# Mutating a nanobody against a Hydrogenophaga DUF4189 protein

The target is a DUF4189 domain-containing protein from Hydrogenophaga.

Target sequence: MLNSLKNWLLVVSSGLLLTACGGGSDDPTPHGAIALNATQPAALIVTNFISQETANAAAVTRCGGEGCVVVFEFSGKGSCGALATGGGSALVWGVSGGATQAEAEAGALAQCQAKGGRNCSIPSAIPGKCM

Starting nanobody, numbered sequentially along the chain: QVKLEESGGGSVQAGGSLRLSCAASGHTSNIRVAGWFRQVPGKEREGVARIFTRSGSTWYADSVRDRFTISQDNAKNTVYLQMNSLKLEDTAIYYCTLLDKTSSGGGRFDYVWGQGTQVTVSS

Co-folded model of the target and the binder:
Amino acid sequence: MLNSLKNWLLVVSSGLLLTACGGGSDDPTPHGAIALNATQPAALIVTNFISQETANAAAVTRCGGEGCVVVFEFSGKGSCGALATGGGSALVWGVSGGATQAEAEAGALAQCQAKGGRNCSIPSAIPGKCM
Amino acid sequence: QVKLEESGGGSVQAGGSLRLSCAASGHTSNIRVAGWFRQVPGKEREGVARIFTRSGSTWYADSVRDRFTISQDNAKNTVYLQMNSLKLEDTAIYYCTLLDKTSSGGGRFDYVWGQGTQVTVSS
């Protein structure tokens, strides 16, 4: 299945390269997603996918598949997304976008706190990401 | 706002069965995941089962795998939890949840919670 998509994407990429006389102005809008497992310590952020659907699928797959869900979608060149987690109930997290990594992380922390998270922080393995 | 209504809880002897129902009303078109959590008083809520509403894929906690079955009826916007071979440790308040787009927008999804239904398993 992935090999079929790769072969199709190669044909599409060749066609796009042939029609890319306008240069970078025709670049597709990048998409990102944040997925997490609400019952196990698994989460990640993906970026730079050609569609929200493919970003969401990659986020779930790389999170570990089973039990993982997308909790944040973001898109657009220069857009950022971040995840904060807090102690207490197993479901406390915050997510946010922003124009910078710092802005997205601050928003994620604020949401985690607003939802009652204790000791909300940006996981060191999952810093905010930008596109 | 999406509103959730749980039913089907109650008391049963160990080894018995119960079926929980969760009916969703309101704007349900953005719901990605429906599921059940449970909480024993004094402990944190724990995930029990989830169903991805578009694909039908399911997830179960290890403690309930092979005993509980989650299902959906999209025409009725209803999710079910069939609980078989119930054990004393299954005693808890069971909450229906949906992962839905929040009113704040901005690409966020979060859980909407029902009020909970008590399941009590006795020996």

All structures and binding outcomes here are computed, not measured.

## Trial 1: V33L and F52I

The nanobody's Val33 (CDR1) and Phe52 (CDR2) both rest on target Val69. Should V33L and F52I go into the affinity-maturation round?

Yes; they are predicted to boost binding, and the variant becomes the current lead. Leu33 grazes target Ala38, and Ile52 sits against target Gly67. Binder Arg32 gains a hydrogen bond to the target's Val70 backbone, while binder Glu44 gains polar contacts with target Ser89 and Arg118. The pair may let the nanobody settle differently.

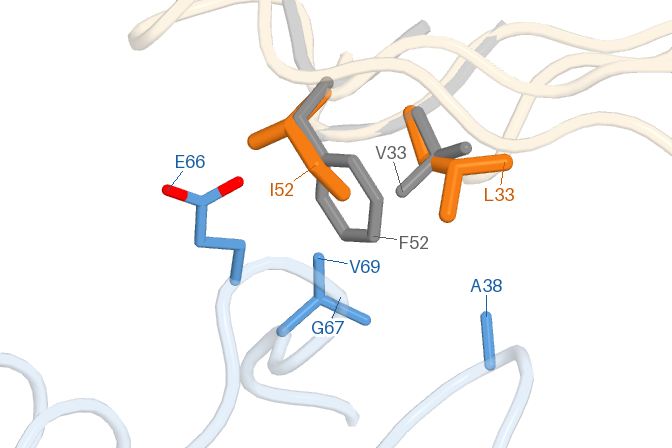
V33L and F52I near target Ala38, Gly67 and Val69, with the old binder laid onto the new pose (old side chains gray, new orange, target blue). Here and below, any dashes link polar atoms that lie close in one sampled model; the description keeps to bonds found in a majority of the models.

## Trial 2: I52R and D110I

Ile52 touches target Gly67, and Asp110 in CDR3 forms a salt bridge with Lys115 on a target helix. Keep or cut I52R and D110I?

Cut; predicted binding worsens sharply, and no reliable pose emerges. Isoleucine cannot form the salt bridge, and arginine may crowd the target loop.

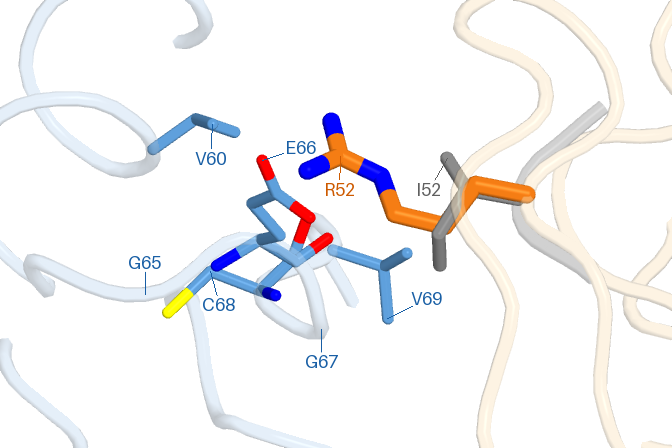
I52R laid onto the earlier pose, near target Glu66, Gly67 and Val69.

## Trial 3: I52G, R108V and D110Y

Ile52 and Asp110 change again, along with CDR3's Arg108, which lies against target Phe72, Val95 and Gln111 and hydrogen-bonds to Val95 and Ser96. Are I52G, R108V and D110Y deleterious?

Yes, severely so in the prediction, which yields no trustworthy complex. Shortening two contacting side chains while removing a salt bridge probably costs too much.

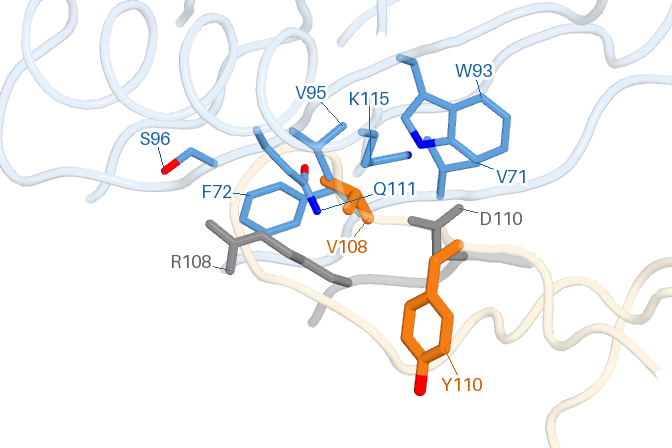
R108V and D110Y laid onto the earlier pose, near target Phe72, Val95 and Lys115.

## Trial 4: I52T and Y111G

Ile52 meets target Gly67, while CDR3's Tyr111 leans on target Trp93. After I52T and Y111G, does the nanobody bind more or less avidly?

Far less avidly, by prediction, with no dependable pose. Glycine removes an aromatic ring and loosens the backbone, a plausible cause, though the polar threonine may contribute.

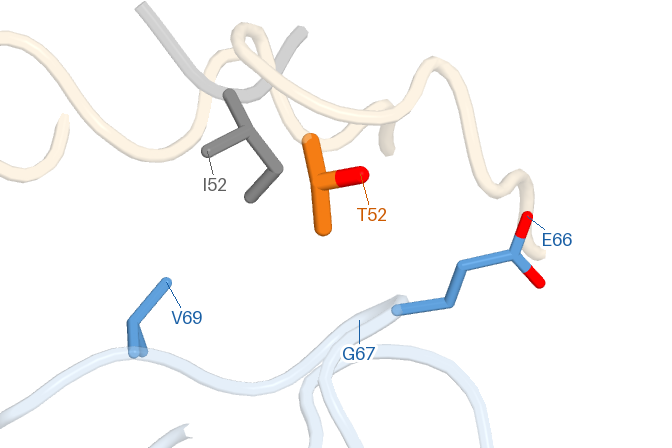
I52T beside target Glu66, Gly67 and Val69.

## Trial 5: K101Y and F109H

In CDR3, Lys101 only brushes target Glu73. Phe109 covers target Val71 and Glu73 and pairs its backbone with Val71's. How do K101Y and F109H affect the bound state?

The modelled complex is strongly destabilised, leaving its geometry uncertain. Histidine could still make the backbone bond, but its smaller, polar ring may cover the valine poorly. Tyr101 could also be responsible.

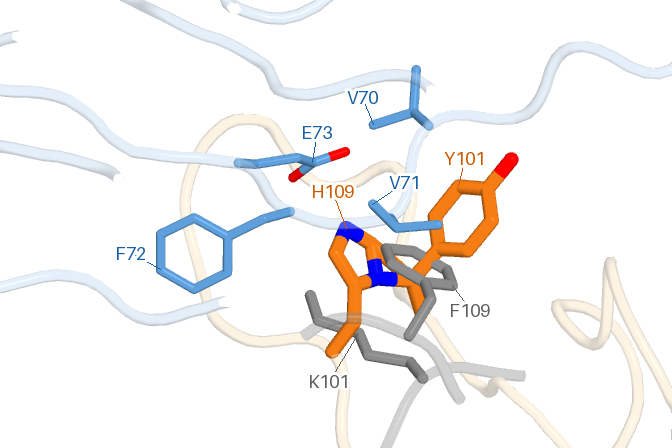
K101Y and F109H by the target strand from Val70 to Glu73.

## Trial 6: W59F and S103P

CDR2's Trp59 rests on target Thr39, and CDR3's Ser103 has no lasting contact. Do W59F and S103P belong in the maturation round?

Yes; computed binding improves, and both join V33L and F52I in the current lead. Phe59 reaches target Thr39, Glu66 and Gly67, and binder Leu33 settles onto target Ala38, although binder Phe37, Arg45 and Ser57 each lose a contact. The smaller ring may fit these target loops better. Pro103 makes no steady contact but could help by stiffening CDR3.

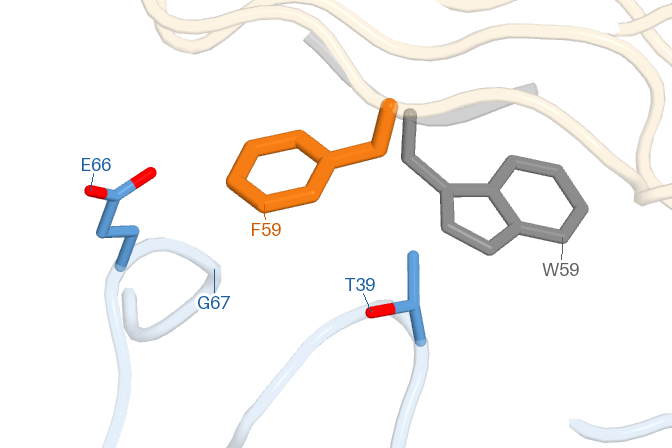
W59F with target Thr39, Glu66 and Gly67.

## Trial 7: L99I and Y111D

CDR3's Leu99 touches target Val69 and Trp93, and Tyr111 now covers target Leu91 and Trp93. What is the call on L99I and Y111D?

Cut; modelled binding is much worse. Ile99 only skims the target, and Asp111 trades hydrophobic packing for a salt bridge to target Lys115. That charge pair apparently cannot repay the lost cover around target Trp93.

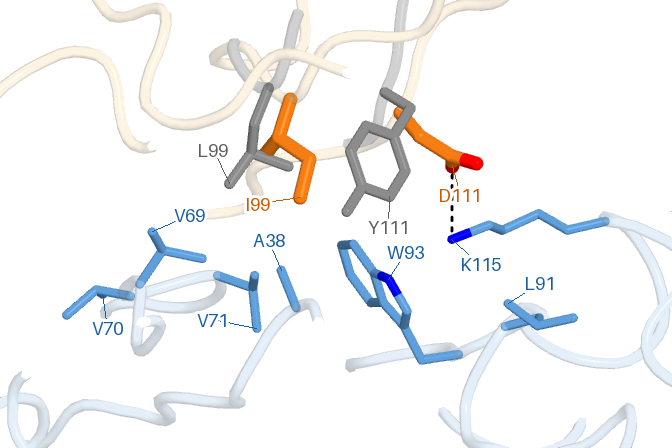
L99I and Y111D near target Val69, Leu91, Trp93 and Lys115.

## Trial 8: I52V and D110S

Ile52 still meets target Gly67, and Asp110 pairs with target Lys115. Do I52V and D110S harm binding?

Yes, the predicted harm is large, and the nanobody cannot be placed reliably. Valine is just one carbon smaller than isoleucine, so the lost charge at 110 is the likelier cause, though it is not tested alone.

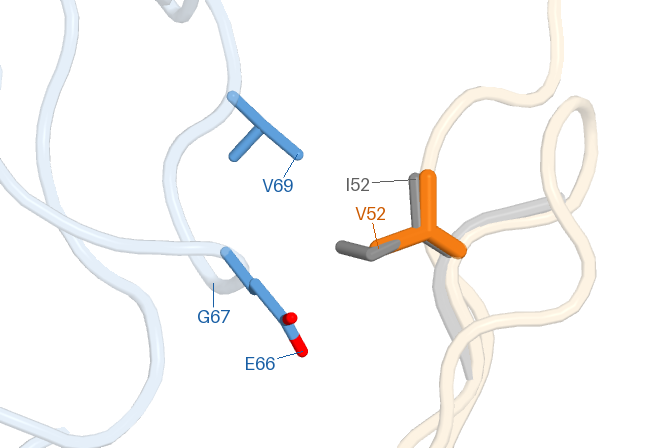
I52V laid onto the earlier pose, beside target Glu66, Gly67 and Val69.

## Trial 9: S57W and R108K

CDR2's Ser57 grazes target Glu66, while Arg108 engages target Phe72, Val95 and Ser96. Is binding tighter or weaker after S57W and R108K?

It is expected to be much weaker, and no convincing pose appears. Lysine keeps the charge but lacks arginine's flat guanidinium group, which may matter for packing. Alternatively, tryptophan may be too bulky at 57.

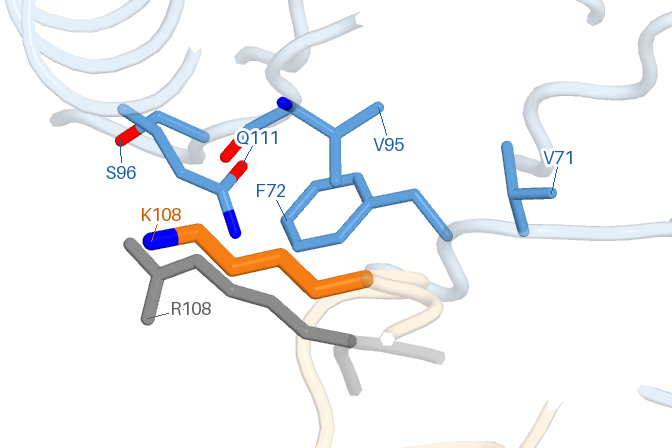
R108K laid onto the earlier pose, near target Phe72, Val95 and Ser96.

## Trial 10: G106V and G107H

In CDR3, Gly106 brushes target Phe72 and Glu73, and Gly107 shares a backbone hydrogen bond with that glutamate. What do G106V and G107H do to the bound state?

They greatly destabilise it in the model. Val106 has no stable contact, yet His107 keeps the backbone bond and adds packing against target Glu73. The contacts do not explain the drop; the loop may need glycine's conformational freedom at 107.

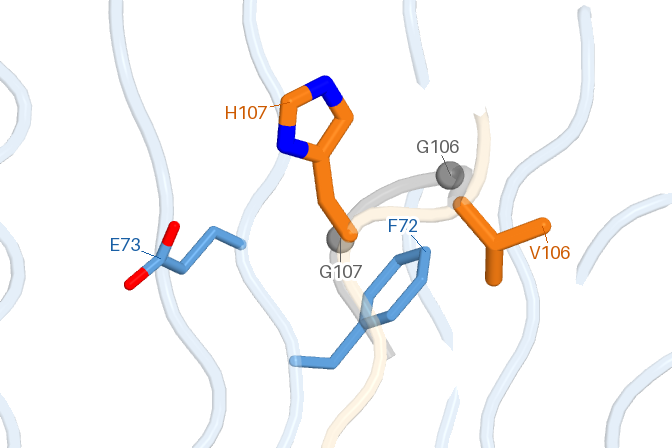
G106V and G107H with target Phe72 and Glu73.

## Trial 11: R32Y, F109L and Y111W

CDR1's Arg32 holds target Val70 and forms a salt bridge with Glu73. Phe109 covers target Val71, and Tyr111 covers target Leu91 and Trp93. Should R32Y, F109L and Y111W go forward?

No; they badly undermine predicted binding, leaving no credible pose. The missing salt bridge, the reshaped hydrophobic contacts or both could be to blame.

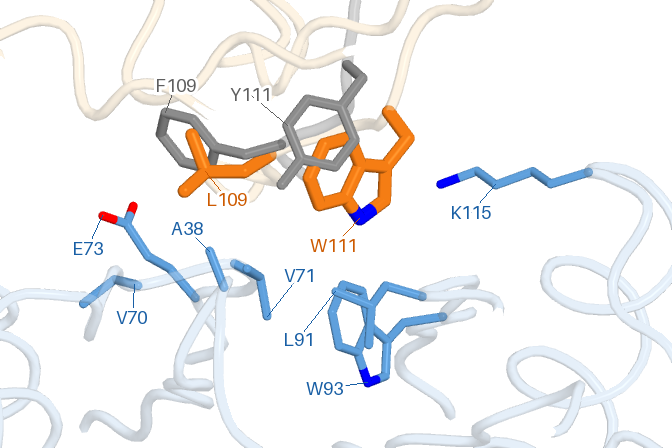
F109L and Y111W near target Val71, Glu73, Leu91 and Trp93.

## Trial 12: R54S, T102V and G106L

Neither Arg54 (CDR2) nor Thr102 (CDR3) steadily touches the target, and Gly106 only skims target Phe72 and Glu73. Keep or cut R54S, T102V and G106L?

Keep; predicted binding improves, and all three enter the current lead. Their contacts are unchanged, and binder Arg108 even loses its hydrogen bonds to the target, so contacts do not explain the gain. Loop shape may be involved. Position 106 evidently need not be glycine.

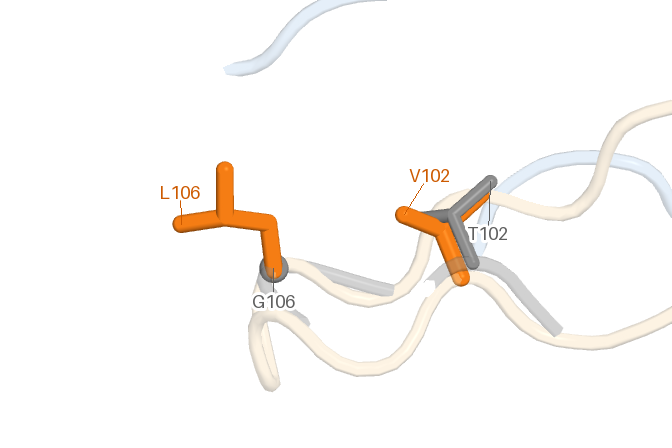
G106L and T102V, with no target residue close enough to draw.

## Trial 13: L33K and R50L

Leu33 rests on target Ala38. CDR2's Arg50 lies against target Ala38 and Thr39 and hydrogen-bonds to the alanine's backbone. Are L33K and R50L deleterious?

Yes, heavily so by computation, with no settled pose. Lysine would put a charge against a nonpolar side chain, and leucine cannot replace arginine's hydrogen bond. Either might explain the loss.

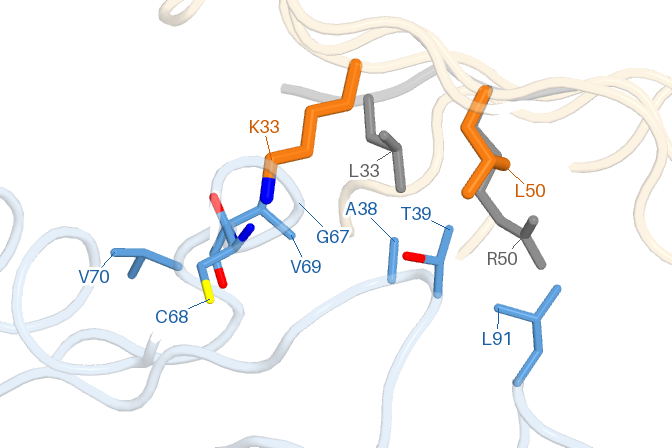
L33K and R50L laid onto the earlier pose, near target Ala38, Thr39 and Val69.

## Trial 14: S57Y and F109N

Ser57 lightly touches target Glu66, and Phe109 lies across target Val71 and Glu73. Does the nanobody bind more or less avidly with S57Y and F109N?

Much less avidly, the prediction suggests, and its placement is uncertain. Small, polar asparagine probably cannot replace the phenyl ring, although added bulk at 57 is again a suspect.

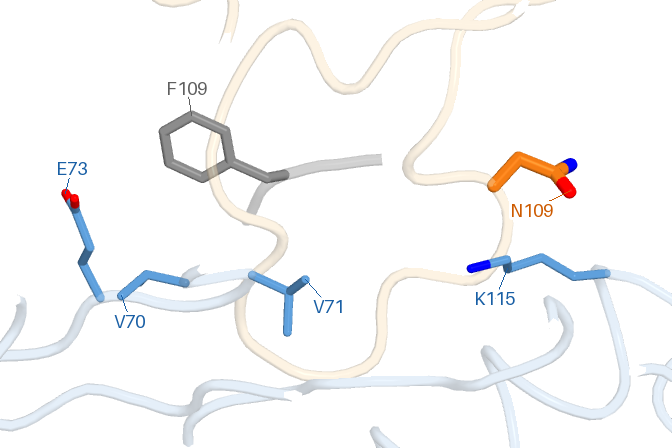
F109N laid onto the earlier pose, near target Val71 and Glu73.

## Trial 15: R32P, L99F and D110E

Arg32 holds target Val70 and Glu73, Leu99 meets target Val69 and Trp93, and Asp110 pairs with target Lys115. How does the bound state fare with R32P, L99F and D110E?

It is predicted to be far less stable. Phe99 adds contact with target Val71, and Glu110 keeps the salt bridge and bonds to target Gln111. However, Pro32 merely rests on target Val69, and binder Leu33 and Phe37 lose their packing. Those losses, including arginine's polar bonds, may outweigh the additions.

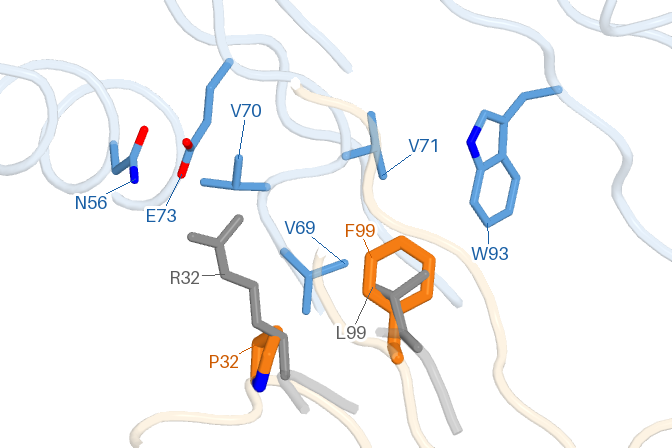
R32P and L99F near target Val69, Val70, Glu73 and Trp93.

## Trial 16: F59S and R108Y

Phe59 spans target Thr39, Glu66 and Gly67, while Arg108 spans target Phe72, Val95 and Gln111. Should F59S and R108Y go into the maturation round?

No; computed binding falls steeply. Ser59 just grazes target Thr39, Tyr108 retains only target Phe72, and binder Leu33, Phe37 and Arg50 lose contacts. Thinner packing across the interface is the likely cause.

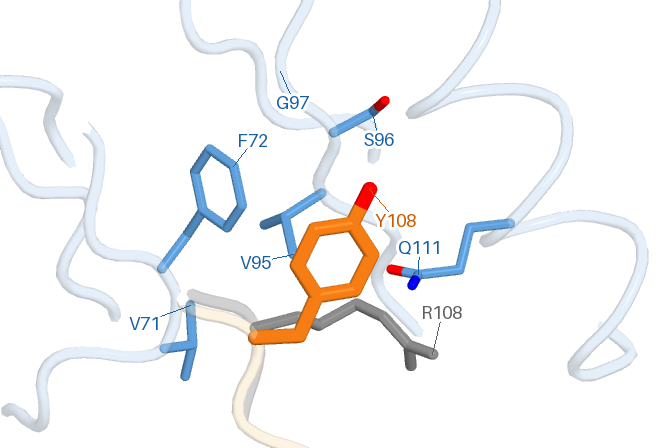
R108Y near target Phe72, Val95 and Gln111.

## What this target wants from a binder

The best design comes from trial 12 and is predicted to bind far better than the start. It carries V33L, F52I, R54S, W59F, T102V, S103P and G106L.

Final sequence: QVKLEESGGGSVQAGGSLRLSCAASGHTSNIRLAGWFRQVPGKEREGVARIITSSGSTFYADSVRDRFTISQDNAKNTVYLQMNSLKLEDTAIYYCTLLDKVPSGLGRFDYVWGQGTQVTVSS

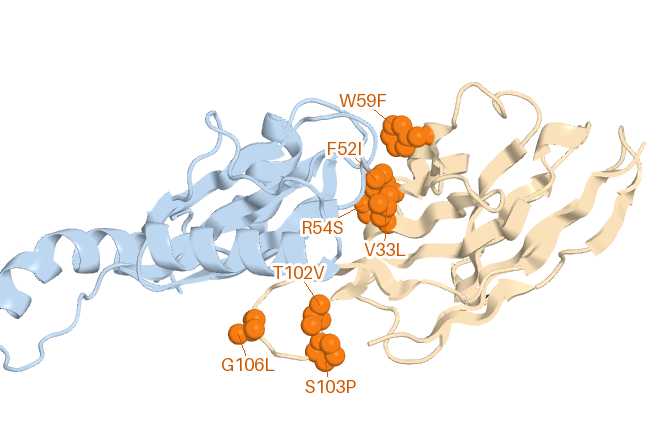
The final complex, with the target pale blue, the nanobody pale orange and its mutated side chains as orange spheres.

The predictions favor a CDR3 that pairs its backbone with the target's Val71–Glu73 strand through binder Gly107 and Phe109. Hydrophobic Leu99, Phe109, Tyr111 and framework Phe37 cover the target's Val69, Val71, Leu91 and Trp93. Binder Arg32 and Asp110 supply opposite charges for target Glu73 and Lys115, while the long Arg108 lies across target Phe72, Val95 and Gln111.

Against the target loops around Ala38 and Gly67, they favor nonpolar Leu33, Ile52 and Phe59, with Arg50 donating a hydrogen bond.

They disfavor variants that remove either salt bridge, swap contacting rings for small or polar residues, replace Arg108, or add bulk at 57 or 107. Every trial combines mutations, so these individual preferences remain inferences.